# Fitting a helical minibinder to TrwK

The target, TrwK protein from Leuconostoc (possibly a single domain of it): MVTDALHFYRPDVEDERWSYKQELLDKLHSERDDWYTKRDDLENQILEVDNEISELDATINNIEHGV

The starting design, a 79-residue minibinder: MLDKIIRVVDEFIEEVISLLSSSSSDDEDDTDDDEDEDSDEEFEKLYDALVTLMETFMAILKGILIIKLAKKKKLLKRI

Modelled complex:
Amino acid sequence: MVTDALHFYRPDVEDERWSYKQELLDKLHSERDDWYTKRDDLENQILEVDNEISELDATINNIEHGV
Amino acid sequence: MLDKIIRVVDEFIEEVISLLSSSSSDDEDDTDDDEDEDSDEEFEKLYDALVTLMETFMAILKGILIIKLAKKKKLLKRI
Repeated sequence: MVTDALHFYRPDVEDERWSYKQELLDKLHSERDDWYTKRDDLENQILEVDNEISELDATINNIEHGV
Repeated sequence: MLDKIIRVVDEFIEEVISLLSSSSSDDEDDTDDDEDEDSDEEFEKLYDALVTLMETFMAILKGILIIKLAKKKKLLKRI
């Protein structure tokens, strides 16, 4: 007859709290990585449009003041 | 100027993530006055604040792009 009642223990409450905060931190790192990617793409688009605007301004200026 | 703003936001994001990582591992208090749940609340507030910052700055960048695209379209009509 094996008596394991004295060896019975419940799951560690600390383990559940660690999992909760660690899950949020993992999500935050993933969101940060995604944010960096989207930000870089938007920054590049903004720079490209700025370059195009500068070229258009120069062209219009040339038309209005040139022959 | 956009480059400088992006750098400041990056540094802030890194600082807050570091703070949250440190906070989750250093909560050891012998005073048994049931104040431990307040540290979880502060963790969640900072988490939410950081996500809100990232979303807000993304919206600002999108707004800047939309304004510049509208200017480009206006100039194209003049040609």

The site is a long helical surface running from target E14 to E64. Exposed hydrophobic residues, including L24, L28, W35, L42, I46, I53 and I60, lie among charged ones. The binder's first helix meets mainly the middle of this stretch, while its second follows nearly the whole length.

All structures and binding outcomes here are computer predictions, not measurements. Each variant is built on and compared with the reference, the best design so far, which is initially the starting design.

## Along the two binder helices

D36H/E44Y/L65Y is predicted to bind far worse. On the second helix, Y44 trades glutamate's hydrogen bond to target Y20 for one to E31, and Y65 leaves target Q45 to lie across I46, V49, D50 and I53. H36, like the aspartate, only grazes target R17. The binder shifts, and its F43 loses target K21 and L24. The bulky tyrosines may find their new partners at the expense of the original fit.

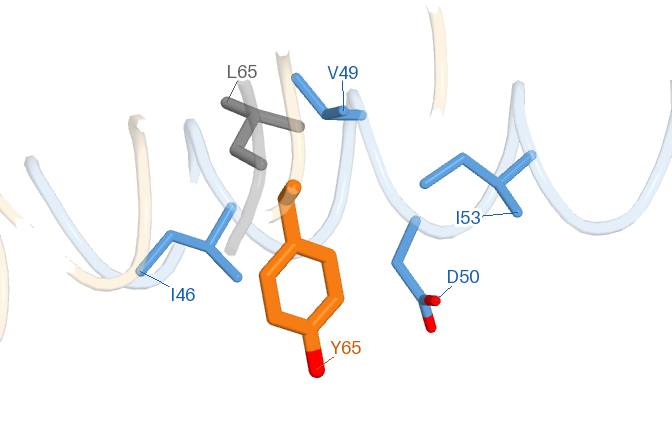
L65Y near target I46, V49, D50 and I53, with the old binder overlaid on the new pose, the old side chain gray, the new one orange and target residues blue. Each close-up shows one of several predicted models, with close polar atoms joined by dashes; only those that persist from model to model count as bonds in the text.

V9Y/D10Y, on the first helix, gives a predicted loss. Y9 rests on target W35 as valine did. Y10 packs against target Y36 and R39 and hydrogen-bonds to the latter, but aspartate's salt bridge to R39 is gone. A neutral ring may be a poor substitute for that charge pair.

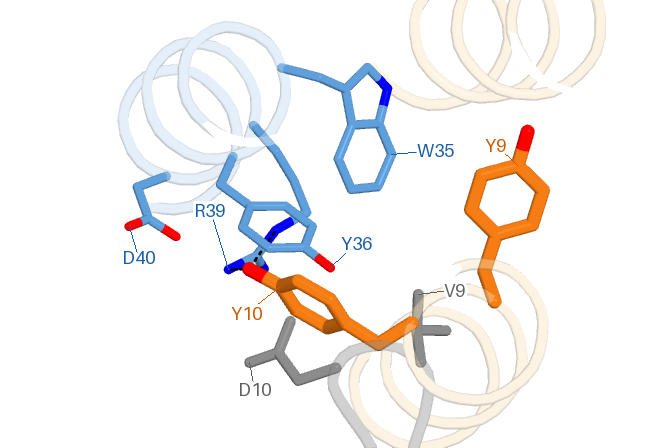
V9Y/D10Y beside target W35, Y36, R39 and D40.

The calculation strongly disfavors I13V/Y47K/I64S. V13 keeps target R32 but no longer reaches W35, K47 gives up tyrosine's packing on target L24 and L28, and S64 hardly meets target I46. All three replacements remove hydrophobic contact, which probably explains the result, though their shares cannot be separated.

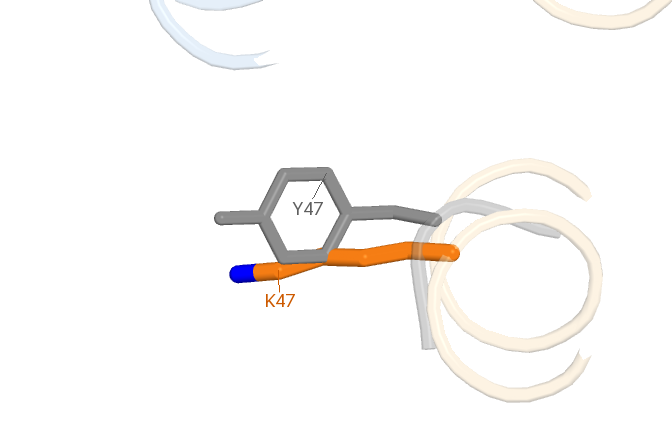
Y47K, with the old binder overlaid on the new pose and no target residue near enough to draw.

## The C-terminal end and the second helix's contact face

Predicted affinity is lower for L75Y/I79Y. At the binder's C-terminal end, Y75 retains leucine's partners, target I53, L56 and I60, and Y79 stays on I60. The larger rings thus find nothing new, while neighboring binder R78 loses its salt bridge to target E64. This aliphatic patch may suit the smaller side chains.

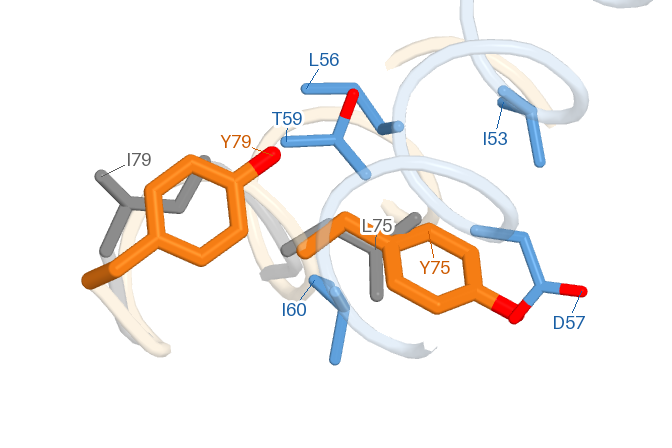
L75Y/I79Y among target I53, L56, D57, T59 and I60.

S39Q/L69V leaves predicted binding about the same, and the reference stays. Serine's glancing contact with target K21 disappears, and the shorter V69 only brushes target V49, where leucine packed. Both positions appear peripheral.

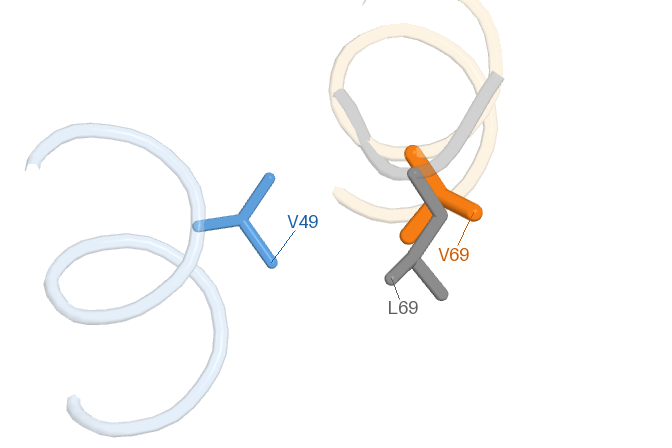
L69V next to target V49.

Y47R/F57K/R78H is expected to be a weaker binder. R47 gains a salt bridge to target E31 and keeps L28, but loses L24. K57 still lies on target W35 while bringing positive charge close to R39, and H78 lacks arginine's bridge to target E64. One new ion pair apparently cannot offset these costs.

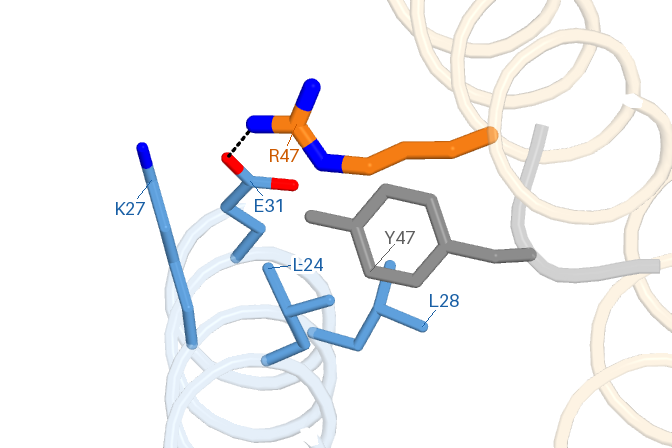
Y47R with target L24, K27, L28 and E31.

L20F/L61F/K68R brings a large predicted loss. In the reference, binder L20 skims target L25 and L28, L61 packs on target R39 and L42, and K68 lies on target I46 while pairing with D50. All three side chains grow, so crowding is conceivable, but the model cannot place this variant reliably and its contacts offer no explanation.

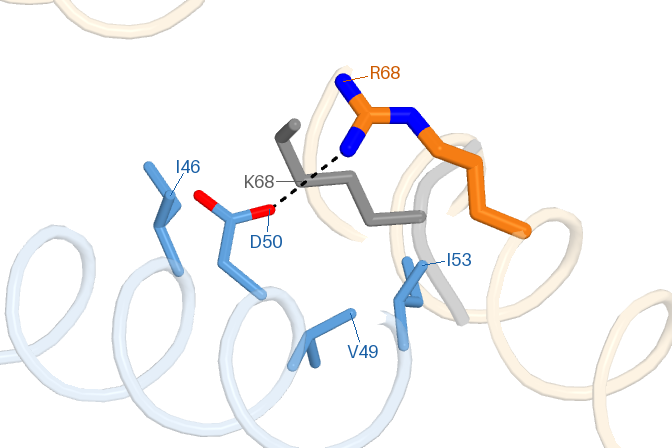
K68R near target I46, V49, D50 and I53.

## Around target W35 and R39

S24V/M58L is predicted to bind better and becomes the reference. At the end of the first helix, V24 keeps serine's contact with target K21 and adds W18. On the second, L58 keeps target W35 and K38 and exchanges L42 for R39. Valine offers a nonpolar surface to the tryptophan, and leucine has less flexibility to lose on binding than methionine; either could contribute.

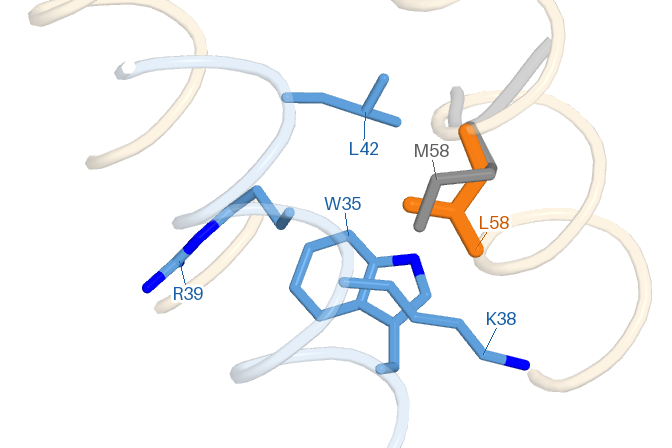
M58L among target W35, K38, R39 and L42.

I6A/L58M/L61V is disfavored by the calculation. A6 keeps target R39 but loses E43, and V61 holds only target L42, where leucine also reached R39 and I46. The restored M58 regains target L42. Shortening two side chains plausibly thins the central packing, although undoing M58L may also matter.

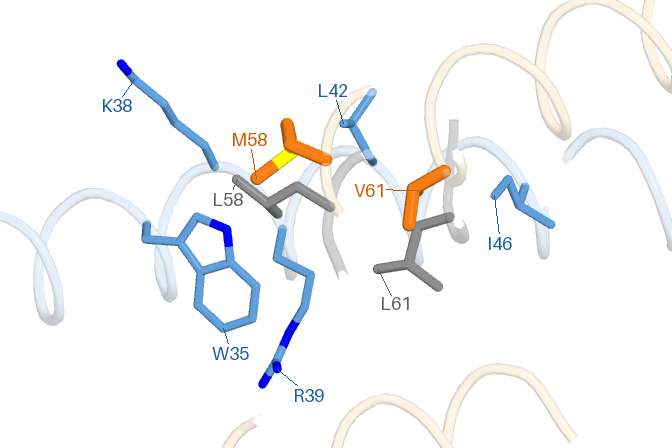
L58M/L61V with target W35, K38, R39, L42 and I46.

For I6V/D29E, predicted affinity is essentially unchanged, so neither replacement is kept. Binder position 29 is in the loop and makes no lasting contact with either side chain. V6 loses target E43 just as alanine did, which suggests that this contact alone does not explain the previous result.

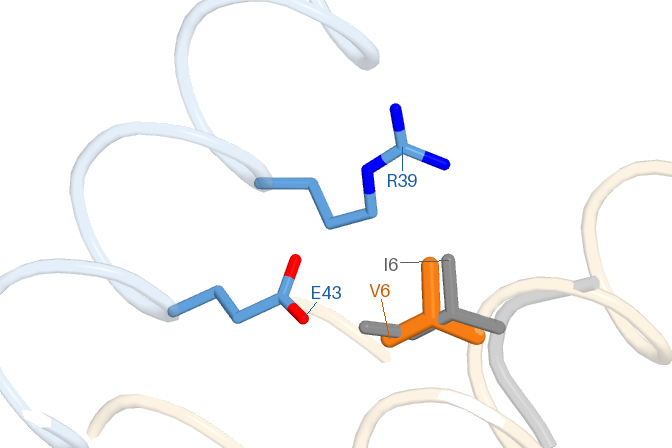
I6V beside target R39 and E43.

F57R/L61F is predicted to bind worse. R57 stays on target W35 and forms a salt bridge to E43, but sits close to the like-charged R39. F61 keeps target L42 and I46 and swaps R39 for E43. Binder L2 and I6 lose their packing on the target, as they did in the variant containing F57K. A positive charge at 57 may therefore unsettle the first helix.

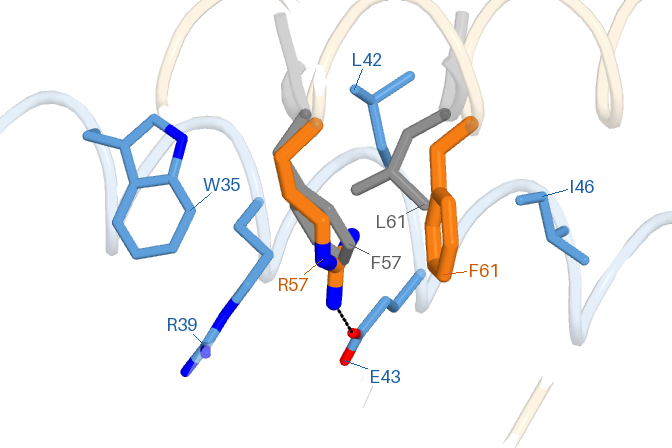
F57R/L61F near target W35, R39, L42, E43 and I46.

## The flanks of the second helix

Predicted affinity is much lower for F43S/L61I/K72R. S43 scarcely reaches target K21 and L24, which phenylalanine covered, and I61 retains only target L42. R72 moves from lysine's salt bridge with target E52 to one with D57, packing on I53 and L56. With one ion pair exchanged for another, the lost hydrophobic packing is the likelier cause.

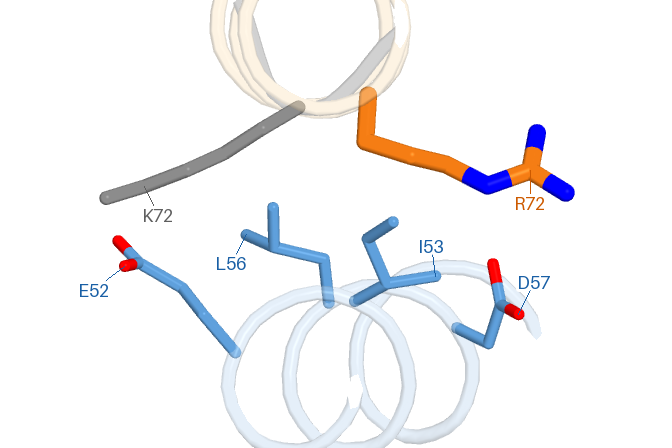
K72R with target E52, I53, L56 and D57.

E28T/F43S/K68A is expected to be a far weaker binder. In the loop, T28 drops glutamate's hydrogen bond and packing with target W18. S43 again makes little contact, and nearby binder D40 loses its bridges to target R17 and K21. A68 touches target V49 but gives up I46 and the D50 salt bridge. Two large predicted losses now share F43S, which implicates the ring without isolating it.

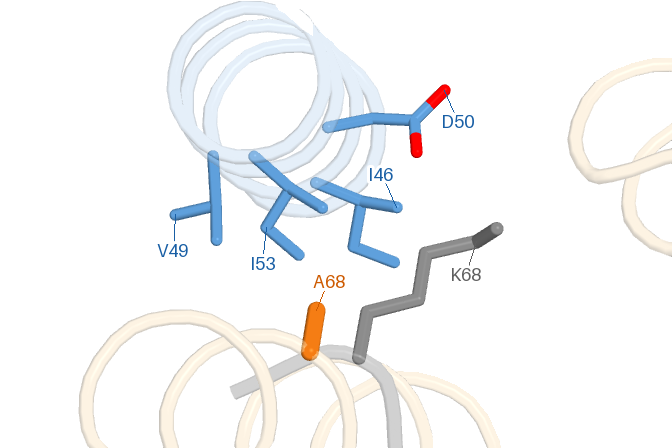
K68A near target I46, V49, D50 and I53.

The calculation disfavors Y47H/L75H. H47 keeps target L28 but not L24, while H75 leaves target I53, stays on L56 and I60, and gains a hydrogen bond to D57. Each polar histidine surrenders a hydrophobic partner, and the new bond seems insufficient compensation.

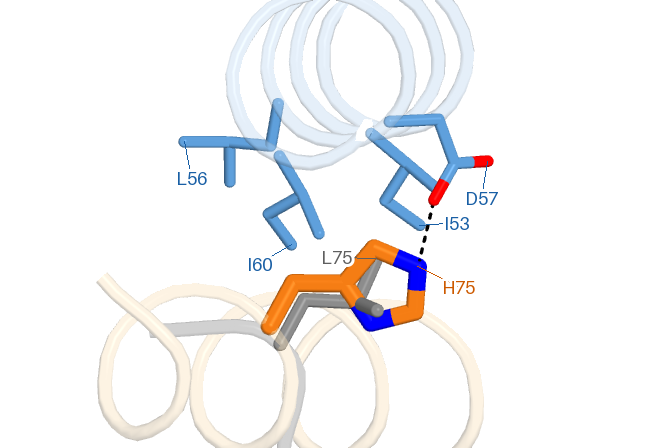
L75H among target I53, L56, D57 and I60.

## The charged edges of the site

D40I/M54K/L69K yields a predicted gain and becomes the reference. Methionine at binder position 54 packed on target W35, with a backbone hydrogen bond. K54 keeps the packing and adds salt bridges to target E31 and D34, a sensible use of a long carbon chain with a charged tip. I40 gives up aspartate's bridges to target R17 and K21 but still packs on both and adds Y20. K69 only grazes target Q45 and V49. The contacts point toward K54 and perhaps I40, though neither is tested alone.

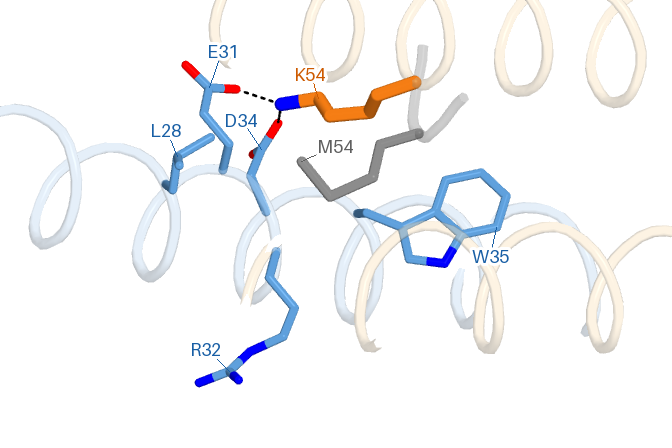
M54K with target L28, E31, R32, D34 and W35.

D10S/E14M/L20S is predicted to bind worse. S10 hydrogen-bonds to target W35 and R39 but cannot form aspartate's salt bridge. M14 loses glutamate's bridge to target R32 and its hydrogen bond to Y36. S20, like leucine, is marginal against target L25 and L28. Removing two acids that face arginines is the most plausible cause.

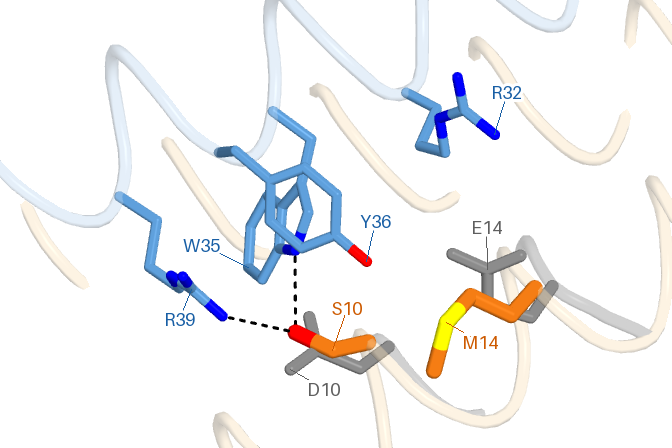
D10S/E14M beside target R32, W35, Y36 and R39.

## The complete interface

The best design overall carries S24V/D40I/M54K/M58L/L69K. It is predicted to bind better than the start, and its interface is modelled with confidence.

Its sequence is: MLDKIIRVVDEFIEEVISLLSSSVSDDEDDTDDDEDEDSIEEFEKLYDALVTLKETFLAILKGILIIKKAKKKKLLKRI

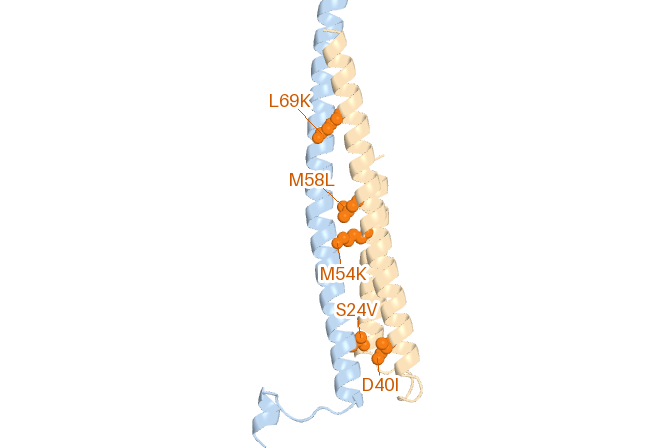
The final complex, with the target pale blue, the binder pale orange and side chains that differ from the start as orange spheres.

## What this target wants

Because every variant combines replacements, preferences at single positions remain inferences. The predictions favor hydrophobic cover along the site: binder F43 and Y47 over the region of target L24 and L28; I13, F57, L58 and L61 around target W35; I64 and L65 on target I46; and aliphatic L75 and I79 near target I60. V24 and I40 extend this cover near target K21.

Along the edges, they favor complementary charges. Binder D10 and E14 face target R39 and R32, binder K54 reaches target E31 and D34, and binder K68 and R78 pair with target D50 and E64. Binder positions 29, 39 and 69 appear more tolerant, and 6 accepts valine.

The predictions argue against shrinking F43, replacing Y47 with lysine, arginine or histidine, or putting a positive charge at 57 beside target R39. Every variant that replaces L61 or puts a ring at 75 is also disfavored. A new salt bridge or hydrogen bond looks most promising when the side chain also keeps its hydrophobic packing.